# Side-chain changes in a minibinder against a luciferase domain-containing protein

The target, a luciferase domain-containing protein from Bacteria candidate phyla, was represented by this sequence: MACARLSMAECRRSTPMSRRFRGMGKGRKTRRALERGGAGPAQQINEAVADWPSVRITPMFGRWGYFVGETLFACFPLRQKERDLWVRLTPDDQRRALVDTRIRPHRRFSRRGWVELDVEGAEDLGRAVRWLRRAYAAATRRPPDATAADR

The starting design was a 71-residue minibinder: DEDLEEFKEFLRSRIGKTDEKKLEKVARKLLEEARKYIKEEGLSPDDLDLAMMPYLENPKELIKKAKKELQ

The predicted pose of the binder on its target:
């Protein structure tokens, strides 16, 4: 079937660690079932975080924005083609997260603590929720920027 | 326009009750600024999320700007 004909996409030389990529999405049926069964990964993320204290979930420019108070701690595409979750971590947590090769520095905002990870299936969701908890915790503990403003 | 409606909802959730026509006018103006920046930088129209991140990370300044425009 067409699965063998997708080797070009999975054999990208710029990402050799994924040549043995065993993604659950290898079969089209598995991937579509995740999208249909949970309205896609975005709905699964929304459901996982919706009851965290003071969490607000607002759409923003093609992404769900995840806030606690006025602090954005994560965002995830609300359209089906993209799967990159962005989470904002403390410097220490960011360093720890980046040990995992499935997590990468944010393409533009890594200096502000942002990282990216893809969320496609159940294994990805568990990893995502763990880092979402770290980002949420950092955002709830972050005081107003008193050192800059209160003098 | 999906971006406009999403941005209106974001602003509405932060600003509270306001005239919907004024809210839309402000949202359109701020989106136009972002889209102009995208075009000037040669970015894809799909990069609106990246262009807006500086505003969304620190929404207090964006909200202050939007409230100013509402007056």
């Amino acid at each position: 079937m067409a699965c063998a004909r997708l080797s070009m996409a999975e054999c990208r030389r710029s990402t050799p660690m994924s040549r043995r990529f065993r993604g659950m999405g290898k079969g089209r049926k598995t991937r579509r079932a995740l999208e249909r069964g949970g309205a896609g990964p975005a709905q699964q993320i929304n459901e996982a975080v919706a009851d965290w204290p003071s969490v607000r979930i607002t759409p923003m420019f093609g992404r769900w924005g995840y806030f606690v108070g006025e602090t954005l701690f994560a965002c995830f595409p609300l359209r089906q083609k993209e799967r990159d979750l962005w989470v904002r971590l403390t410097p220490d947590d960011q360093r720890r997260a980046l040990v995992d090769t499935r997590i990468r520095p944010h393409r533009r905002f890594s200096r502000r603590g942002w990282v990216e990870l893809d969320v496609e299936g159940a294994e990805d969701l568990g990893r995502a929720v763990r880092w979402l908890r770290r980002a949420y915790a950092a955002a709830t503990r972050r005081p107003p920027d008193a050192t800059a403003a209160d003098r | 326009d999906e971006d406009l409606e999403e941005f209106k909802e974001f602003l509405r959730s932060r600003i509270g009750k306001t005239d919907e026509k004024k809210l839309e006018k402000v949202a359109r103006k701020l989106l136009e600024e972002a889209r102009k920046y995208i075009k000037e930088e040669g970015l894809s129209p799909d990069d609106l999320d990246l262009a807006m991140m500086p505003y969304l990370e620190n929404p207090k300044e964006l909200i202050k700007k939007a409230k100013k425009e509402l007056q």

In the starting model, binder helix 1 lay against target P59, F61 and G62. Helix 3 reached from target F61 across a hydrophobic patch (L72, W86, F109 and W114) bordered by arginines. All structures and outcomes here were computed rather than measured. Each mutant was made from, and compared with, the best design so far, called the reference.

## Helix 3 and the aromatic patch

The first mutant combined F10V, L50V and E57Y. Binder F10 had rested on target F67 and L50 on target W86 and R107, while E57 formed a salt bridge with target R112 and a hydrogen bond to W114. Carrying these changes, the binder was predicted to be far weaker than the reference. It could not be placed reliably, so no single change could be blamed.

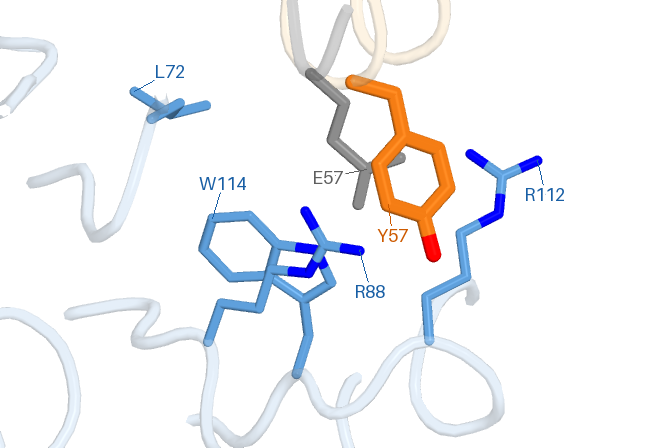
E57Y overlaid on the earlier pose, with the old side chain gray, the new one orange and target L72, R88, R112 and W114 blue. Each close-up shows one of several predicted models, with close polar atoms joined by dashes; the description keeps to bonds found in a majority of the models.

P54W replaced a proline that lay against target F109. Modelled binding showed a loss relative to the reference. The tryptophan only grazed target F109 and R112, and the binder shifted, gaining contacts elsewhere. The large ring probably found no pocket to fill.

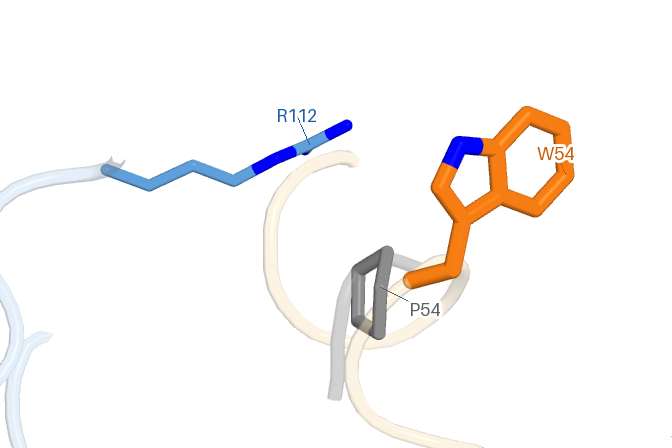
P54W beside target R112, with the old binder overlaid on the new pose.

E6I, E9G and M53Y came together. Both glutamates had touched target P59, E6 also hydrogen-bonding to the backbone of F61 and G62, while binder M53 sat in the hydrophobic patch. This mutant was expected to bind much more weakly than the reference. No dependable pose emerged; a rigid tyrosine may have fitted the patch poorly, or the loss may have come from helix 1.

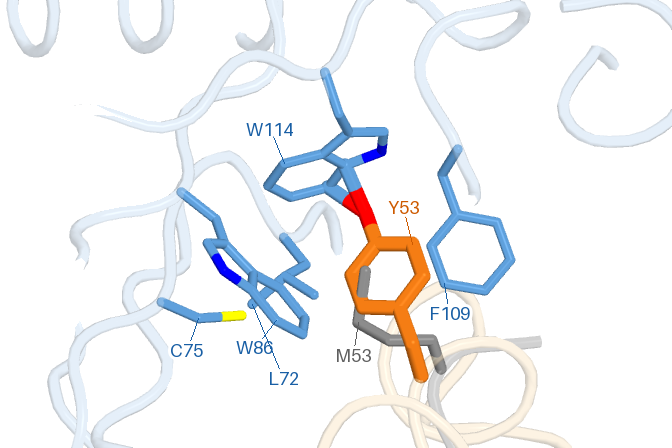
M53Y among target L72, C75, W86, F109 and W114.

F10M, L50M and E57L altered the side chains facing target F67, W86 and R112, respectively. With them, the binder was predicted to be far weaker than the reference, and its placement was uncertain. Leucine, like tyrosine earlier, could not supply the charge of E57, although neither mutant isolated that effect.

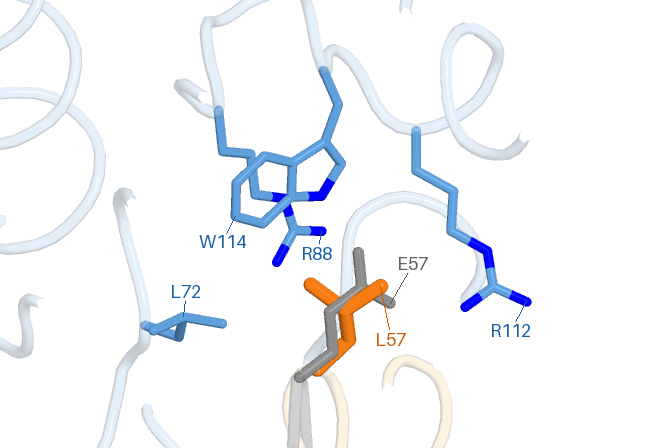
E57L with target L72, R88, R112 and W114.

## The amino-terminal end and helix 4

D3Y, K8V and S13E were applied together. Binder D3 had brushed target F61 and S13 target T58, while K8 had no steady partner. Computed binding showed a gain, and this mutant became the reference. In a shifted pose, Y3 packed against target F61 and G62, and binder E13 and E41 formed salt bridges with target R56 and R108, respectively. Binder R14 no longer pressed on the like-charged R56. Both aromatic packing and better charge pairing may have contributed.

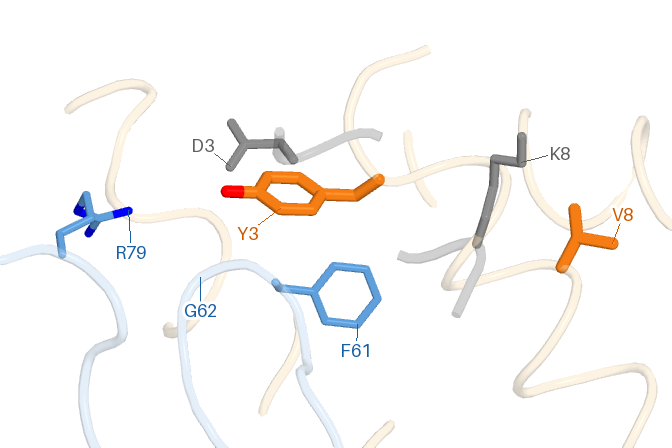
D3Y and K8V with target F61, G62 and R79.

K60R exchanged a helix 4 lysine that lay against target D145. The mutant was expected to bind about as tightly as the reference and was not kept. The pose shifted and the arginine hydrogen-bonded to the backbone of target P144, apparently an even trade.

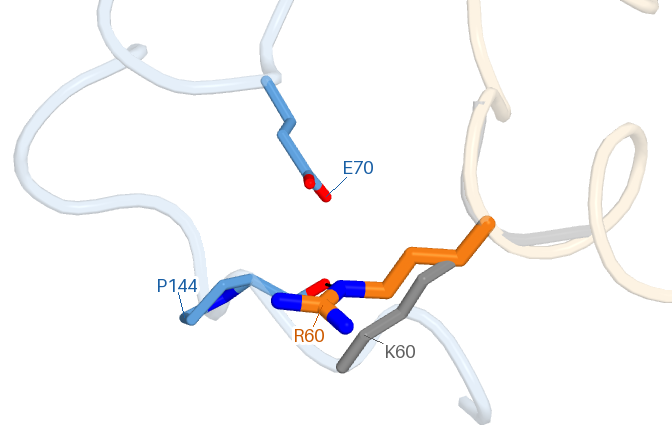
K60R near target E70 and P144, with the old binder overlaid on the new pose.

## Around target F61 and along helix 1

In the F7V, L43K and L48F mutant, the original F7 and L48 had both packed against target F61, and L43 had skimmed target R108. The resulting binder was predicted to be much weaker than the reference. V7 and F48 still met F61, but K43 had no stable contact, and binder E41 lost its salt bridge to R108. A poorer fit around F61 or repulsion between K43 and R108 could have been responsible.

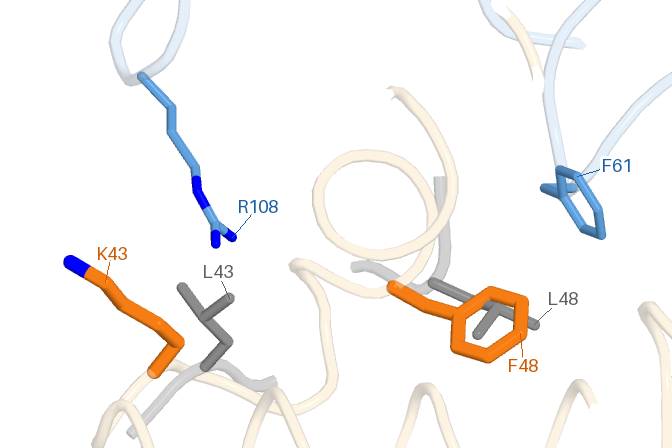
L48F and L43K with target F61 and R108.

E6M, F7Y and K64Q followed. Binder E6 had touched target M60 and hydrogen-bonded to the F61 backbone, F7 had leaned on F61, and K64 had no regular partner. Predicted binding fell far below the reference, with no credible pose. Methionine could not reproduce the glutamate's hydrogen bond, which was one possible cause.

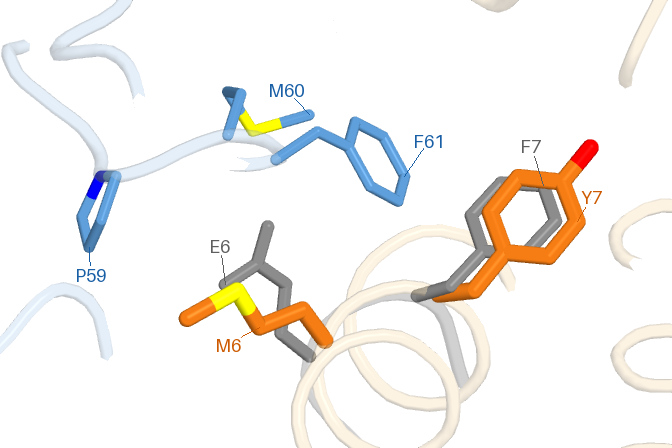
E6M and F7Y overlaid on the earlier pose, with target P59, M60 and F61.

E9R reversed the charge of a residue that by now had no steady target contact. The mutant was expected to bind about as well as the reference, which was retained. Although the pose moved, the arginine found no lasting partner either, suggesting that charge mattered little here.

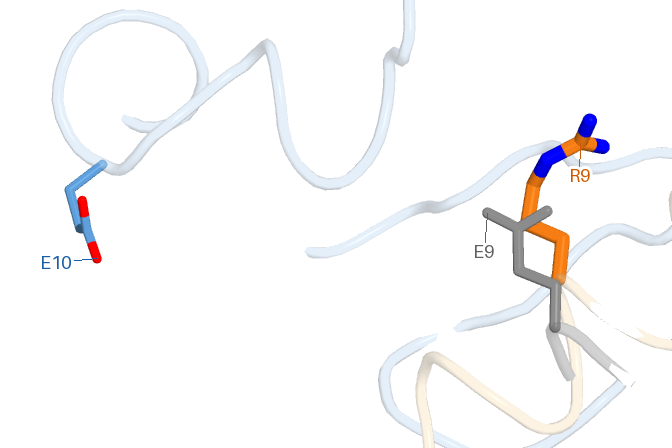
E9R with target E10.

E13P replaced the glutamate paired with target R56. Carrying it, the binder was predicted to be weaker than the reference. The salt bridge disappeared and nothing replaced it. Proline also lacks a backbone amide hydrogen and may have disturbed helix 1.

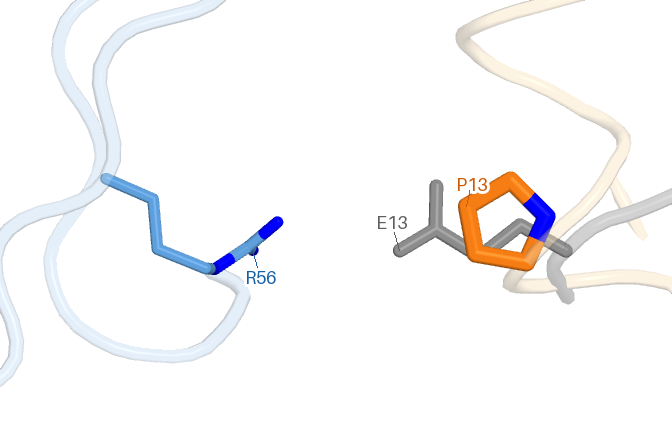
E13P with target R56.

E6P, E9D and R14K all fell in helix 1. Binder E6 had bonded to the target F61 backbone, E9 was unengaged, and R14 had formed a salt bridge with target E70. Modelled binding showed a large loss against the reference. P6 merely brushed target P59, K14 scarcely reached E70, D9 stayed unengaged, and binder M53 lost target L72. The missing polar links or a proline-distorted helix may have loosened the interface.

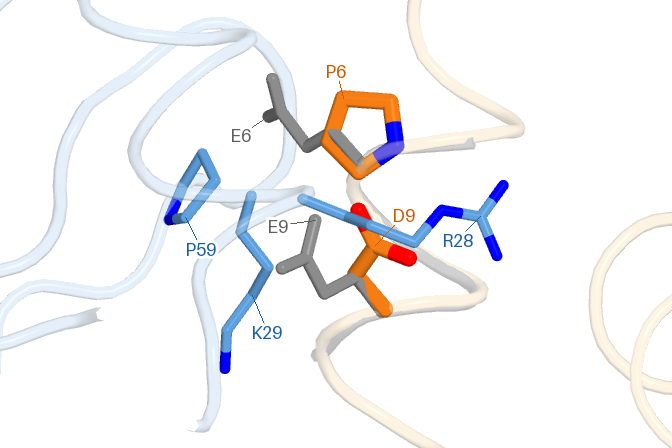
E6P and E9D near target R28, K29 and P59, with the old binder overlaid on the new pose.

## Helix 4 and the charged rim

K64A shortened a helix 4 lysine with no persistent target contact. The mutant was expected to bind roughly as tightly as the reference and was not adopted. Alanine made no steady contact either, consistent with a position outside the interface.

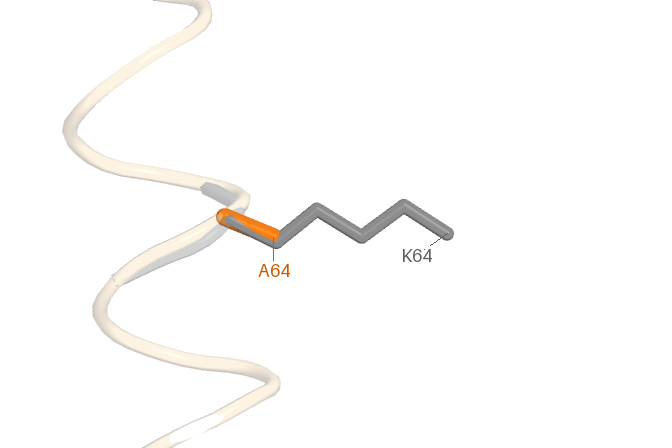
K64A with the old binder overlaid on the new pose and no target residue near enough to draw.

D49G removed an aspartate that formed a salt bridge with target R63 and touched W86. Without it, the binder was predicted to be weaker than the reference. Glycine only grazed target F61, though binder L50 gained contact with target F109. The lost charge pair was a likely cause, perhaps compounded by glycine's flexibility within helix 3.

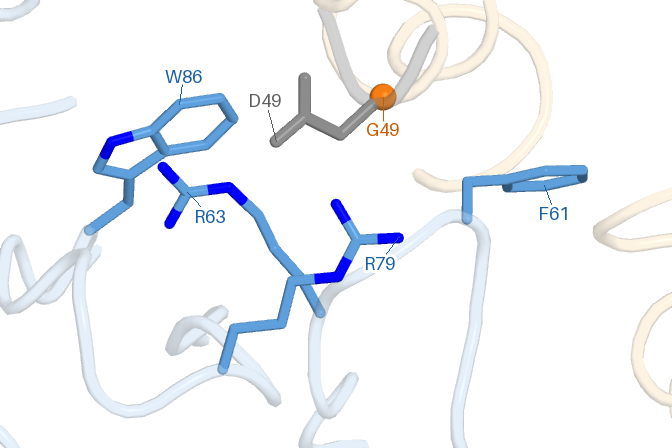
D49G with target F61, R63, R79 and W86.

P59V changed a helix 4 proline that had only lightly touched target E70. Computed binding improved, and this mutant became the reference. The pose shifted and valine packed against E70, plausibly because its branched side chain fitted the nonpolar stem of the glutamate better.

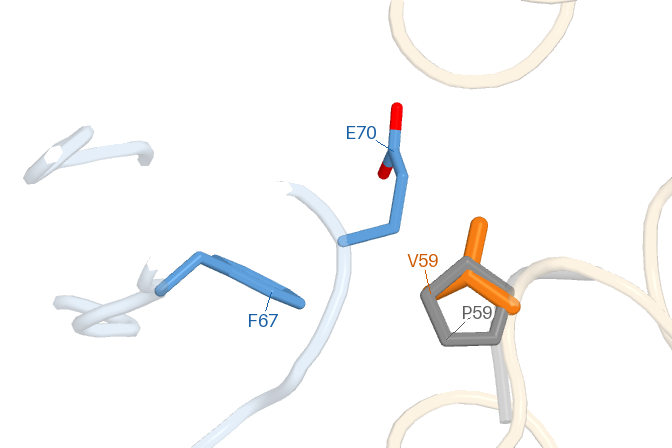
P59V near target F67 and E70, with the old binder overlaid on the new pose.

## Helix 3 and its flanking segments

E2M, P54F and L56F were combined. Binder E2 had paired with target R28, P54 had skimmed target F109 and R112, and L56 had rested on target M60 and F61. The mutant was expected to bind far more weakly than the reference. No trustworthy pose was available to explain this, although an aromatic ring at position 54 had also fared poorly alone.

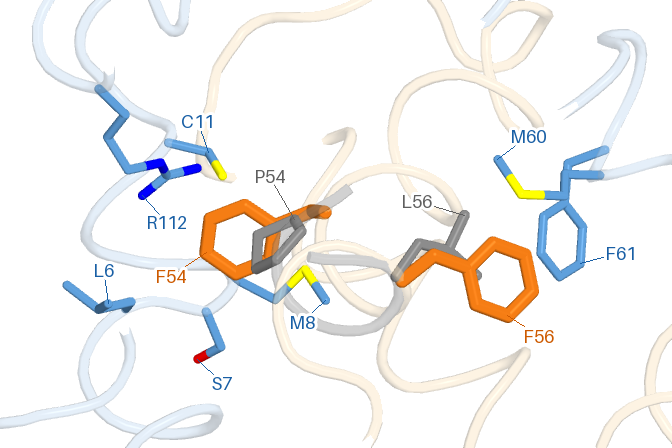
L56F and P54F overlaid on the earlier pose, with target residues including M60, F61 and R112.

L43I altered a loop leucine that now packed against target R108. Carrying this isomer, the binder was predicted to be much weaker than the reference. Isoleucine still touched R108, but the pose shifted and binder Y37 lost its hydrogen bond to that arginine. Branching nearer the backbone may have upset the local geometry.

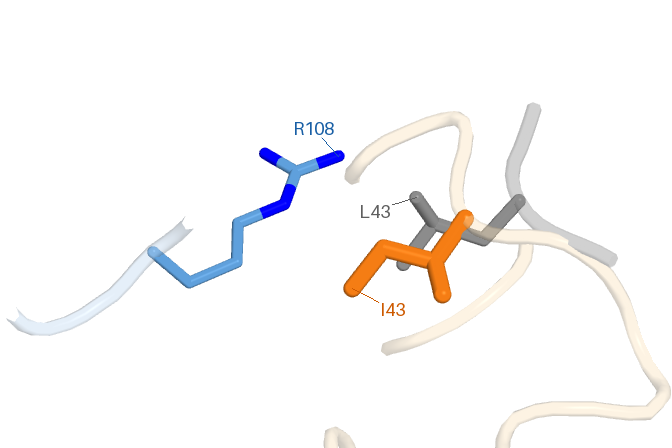
L43I beside target R108, with the old binder overlaid on the new pose.

Y37F, E57F and N58H came next. Binder Y37 had hydrogen-bonded to target R108, E57 had engaged target R88, R112 and W114, and N58 had no steady partner. Modelled binding dropped far below the reference. In a shifted pose, F57 lay against target F109, R112 and W114, while F37 hardly reached R108 and H58 brushed target R112 and D145. Aromatic packing apparently did not compensate for the lost salt bridges and hydrogen bonds.

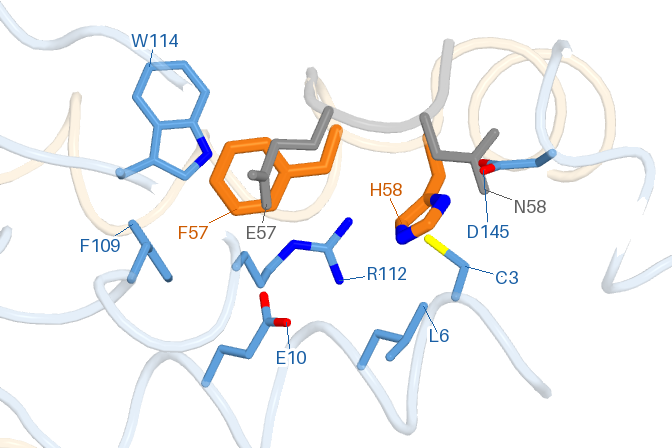
E57F and N58H with target residues including F109, R112, W114 and D145.

L48V, V59F and K60M replaced residues that had touched target F61, E70 and, marginally, P144, respectively. The mutant was expected to bind much less tightly than the reference. V48 and F59 kept their partners, and binder M60 met target A148. As the pose moved, binder E6 gained contact with target M60, but Y3 lost target G62 and M53 lost target L72. The altered side-chain sizes may have unseated the central packing.

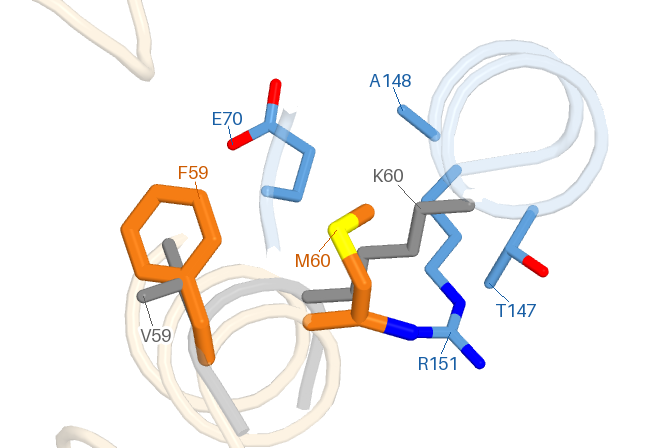
K60M and V59F near target E70, T147, A148 and R151, with the old binder overlaid on the new pose.

K60R was tried again on the reference containing V59, where the lysine just grazed target P144. The binder was predicted to be about as strong as the reference, and the change was not kept. In a shifted pose, arginine packed against P144 and hydrogen-bonded to target T147. As before, these peripheral contacts seemed to add little.

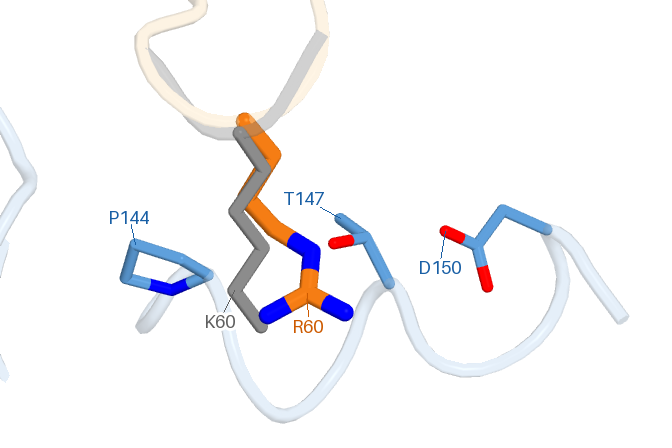
K60R near target P144, T147 and D150, with the old binder overlaid on the new pose.

## The interface as a whole

The best design carried D3Y, K8V, S13E and P59V, and was predicted to bind far better than the start, with a confidently modelled interface.

Its sequence was: DEYLEEFVEFLRERIGKTDEKKLEKVARKLLEEARKYIKEEGLSPDDLDLAMMPYLENVKELIKKAKKELQ

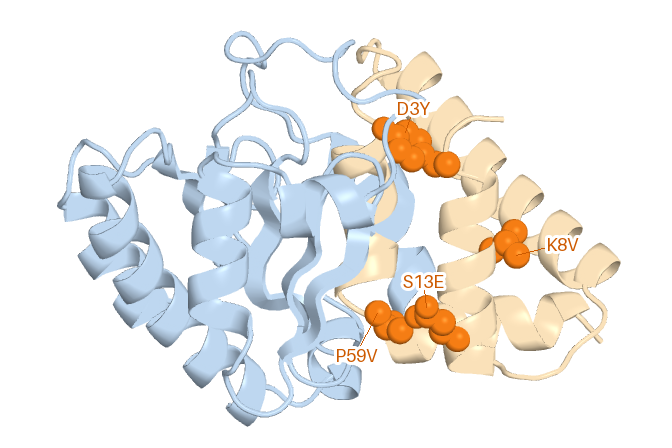
The final complex, with the target pale blue, the binder pale orange and side chains that differ from the start as orange spheres.

The predictions favored a hydrophobic collar around target F61, built from binder Y3, F7, L31, L48, M52 and L56, with L50 against target W86 and a flexible M53 in the aromatic patch. Around this core they favored acidic side chains facing target arginines: E2 with R28, D49 with R63, and E57 with R88 and R112. Binder E6 hydrogen-bonded to the F61 backbone, Y37 and L43 held target R108, and R14 and a compact V59 met target E70. Glutamate was preferred to proline at binder position 13, although its salt bridge did not persist in the final model.

Single changes argued against that proline, tryptophan at 54, glycine at 49 and especially isoleucine at 43. Uncharged replacements for E6 or E57 and resized residues around F61 were also disfavored, though only tested alongside other changes. Binder positions 9, 60 and 64 tolerated the single changes tried, without predicted benefit.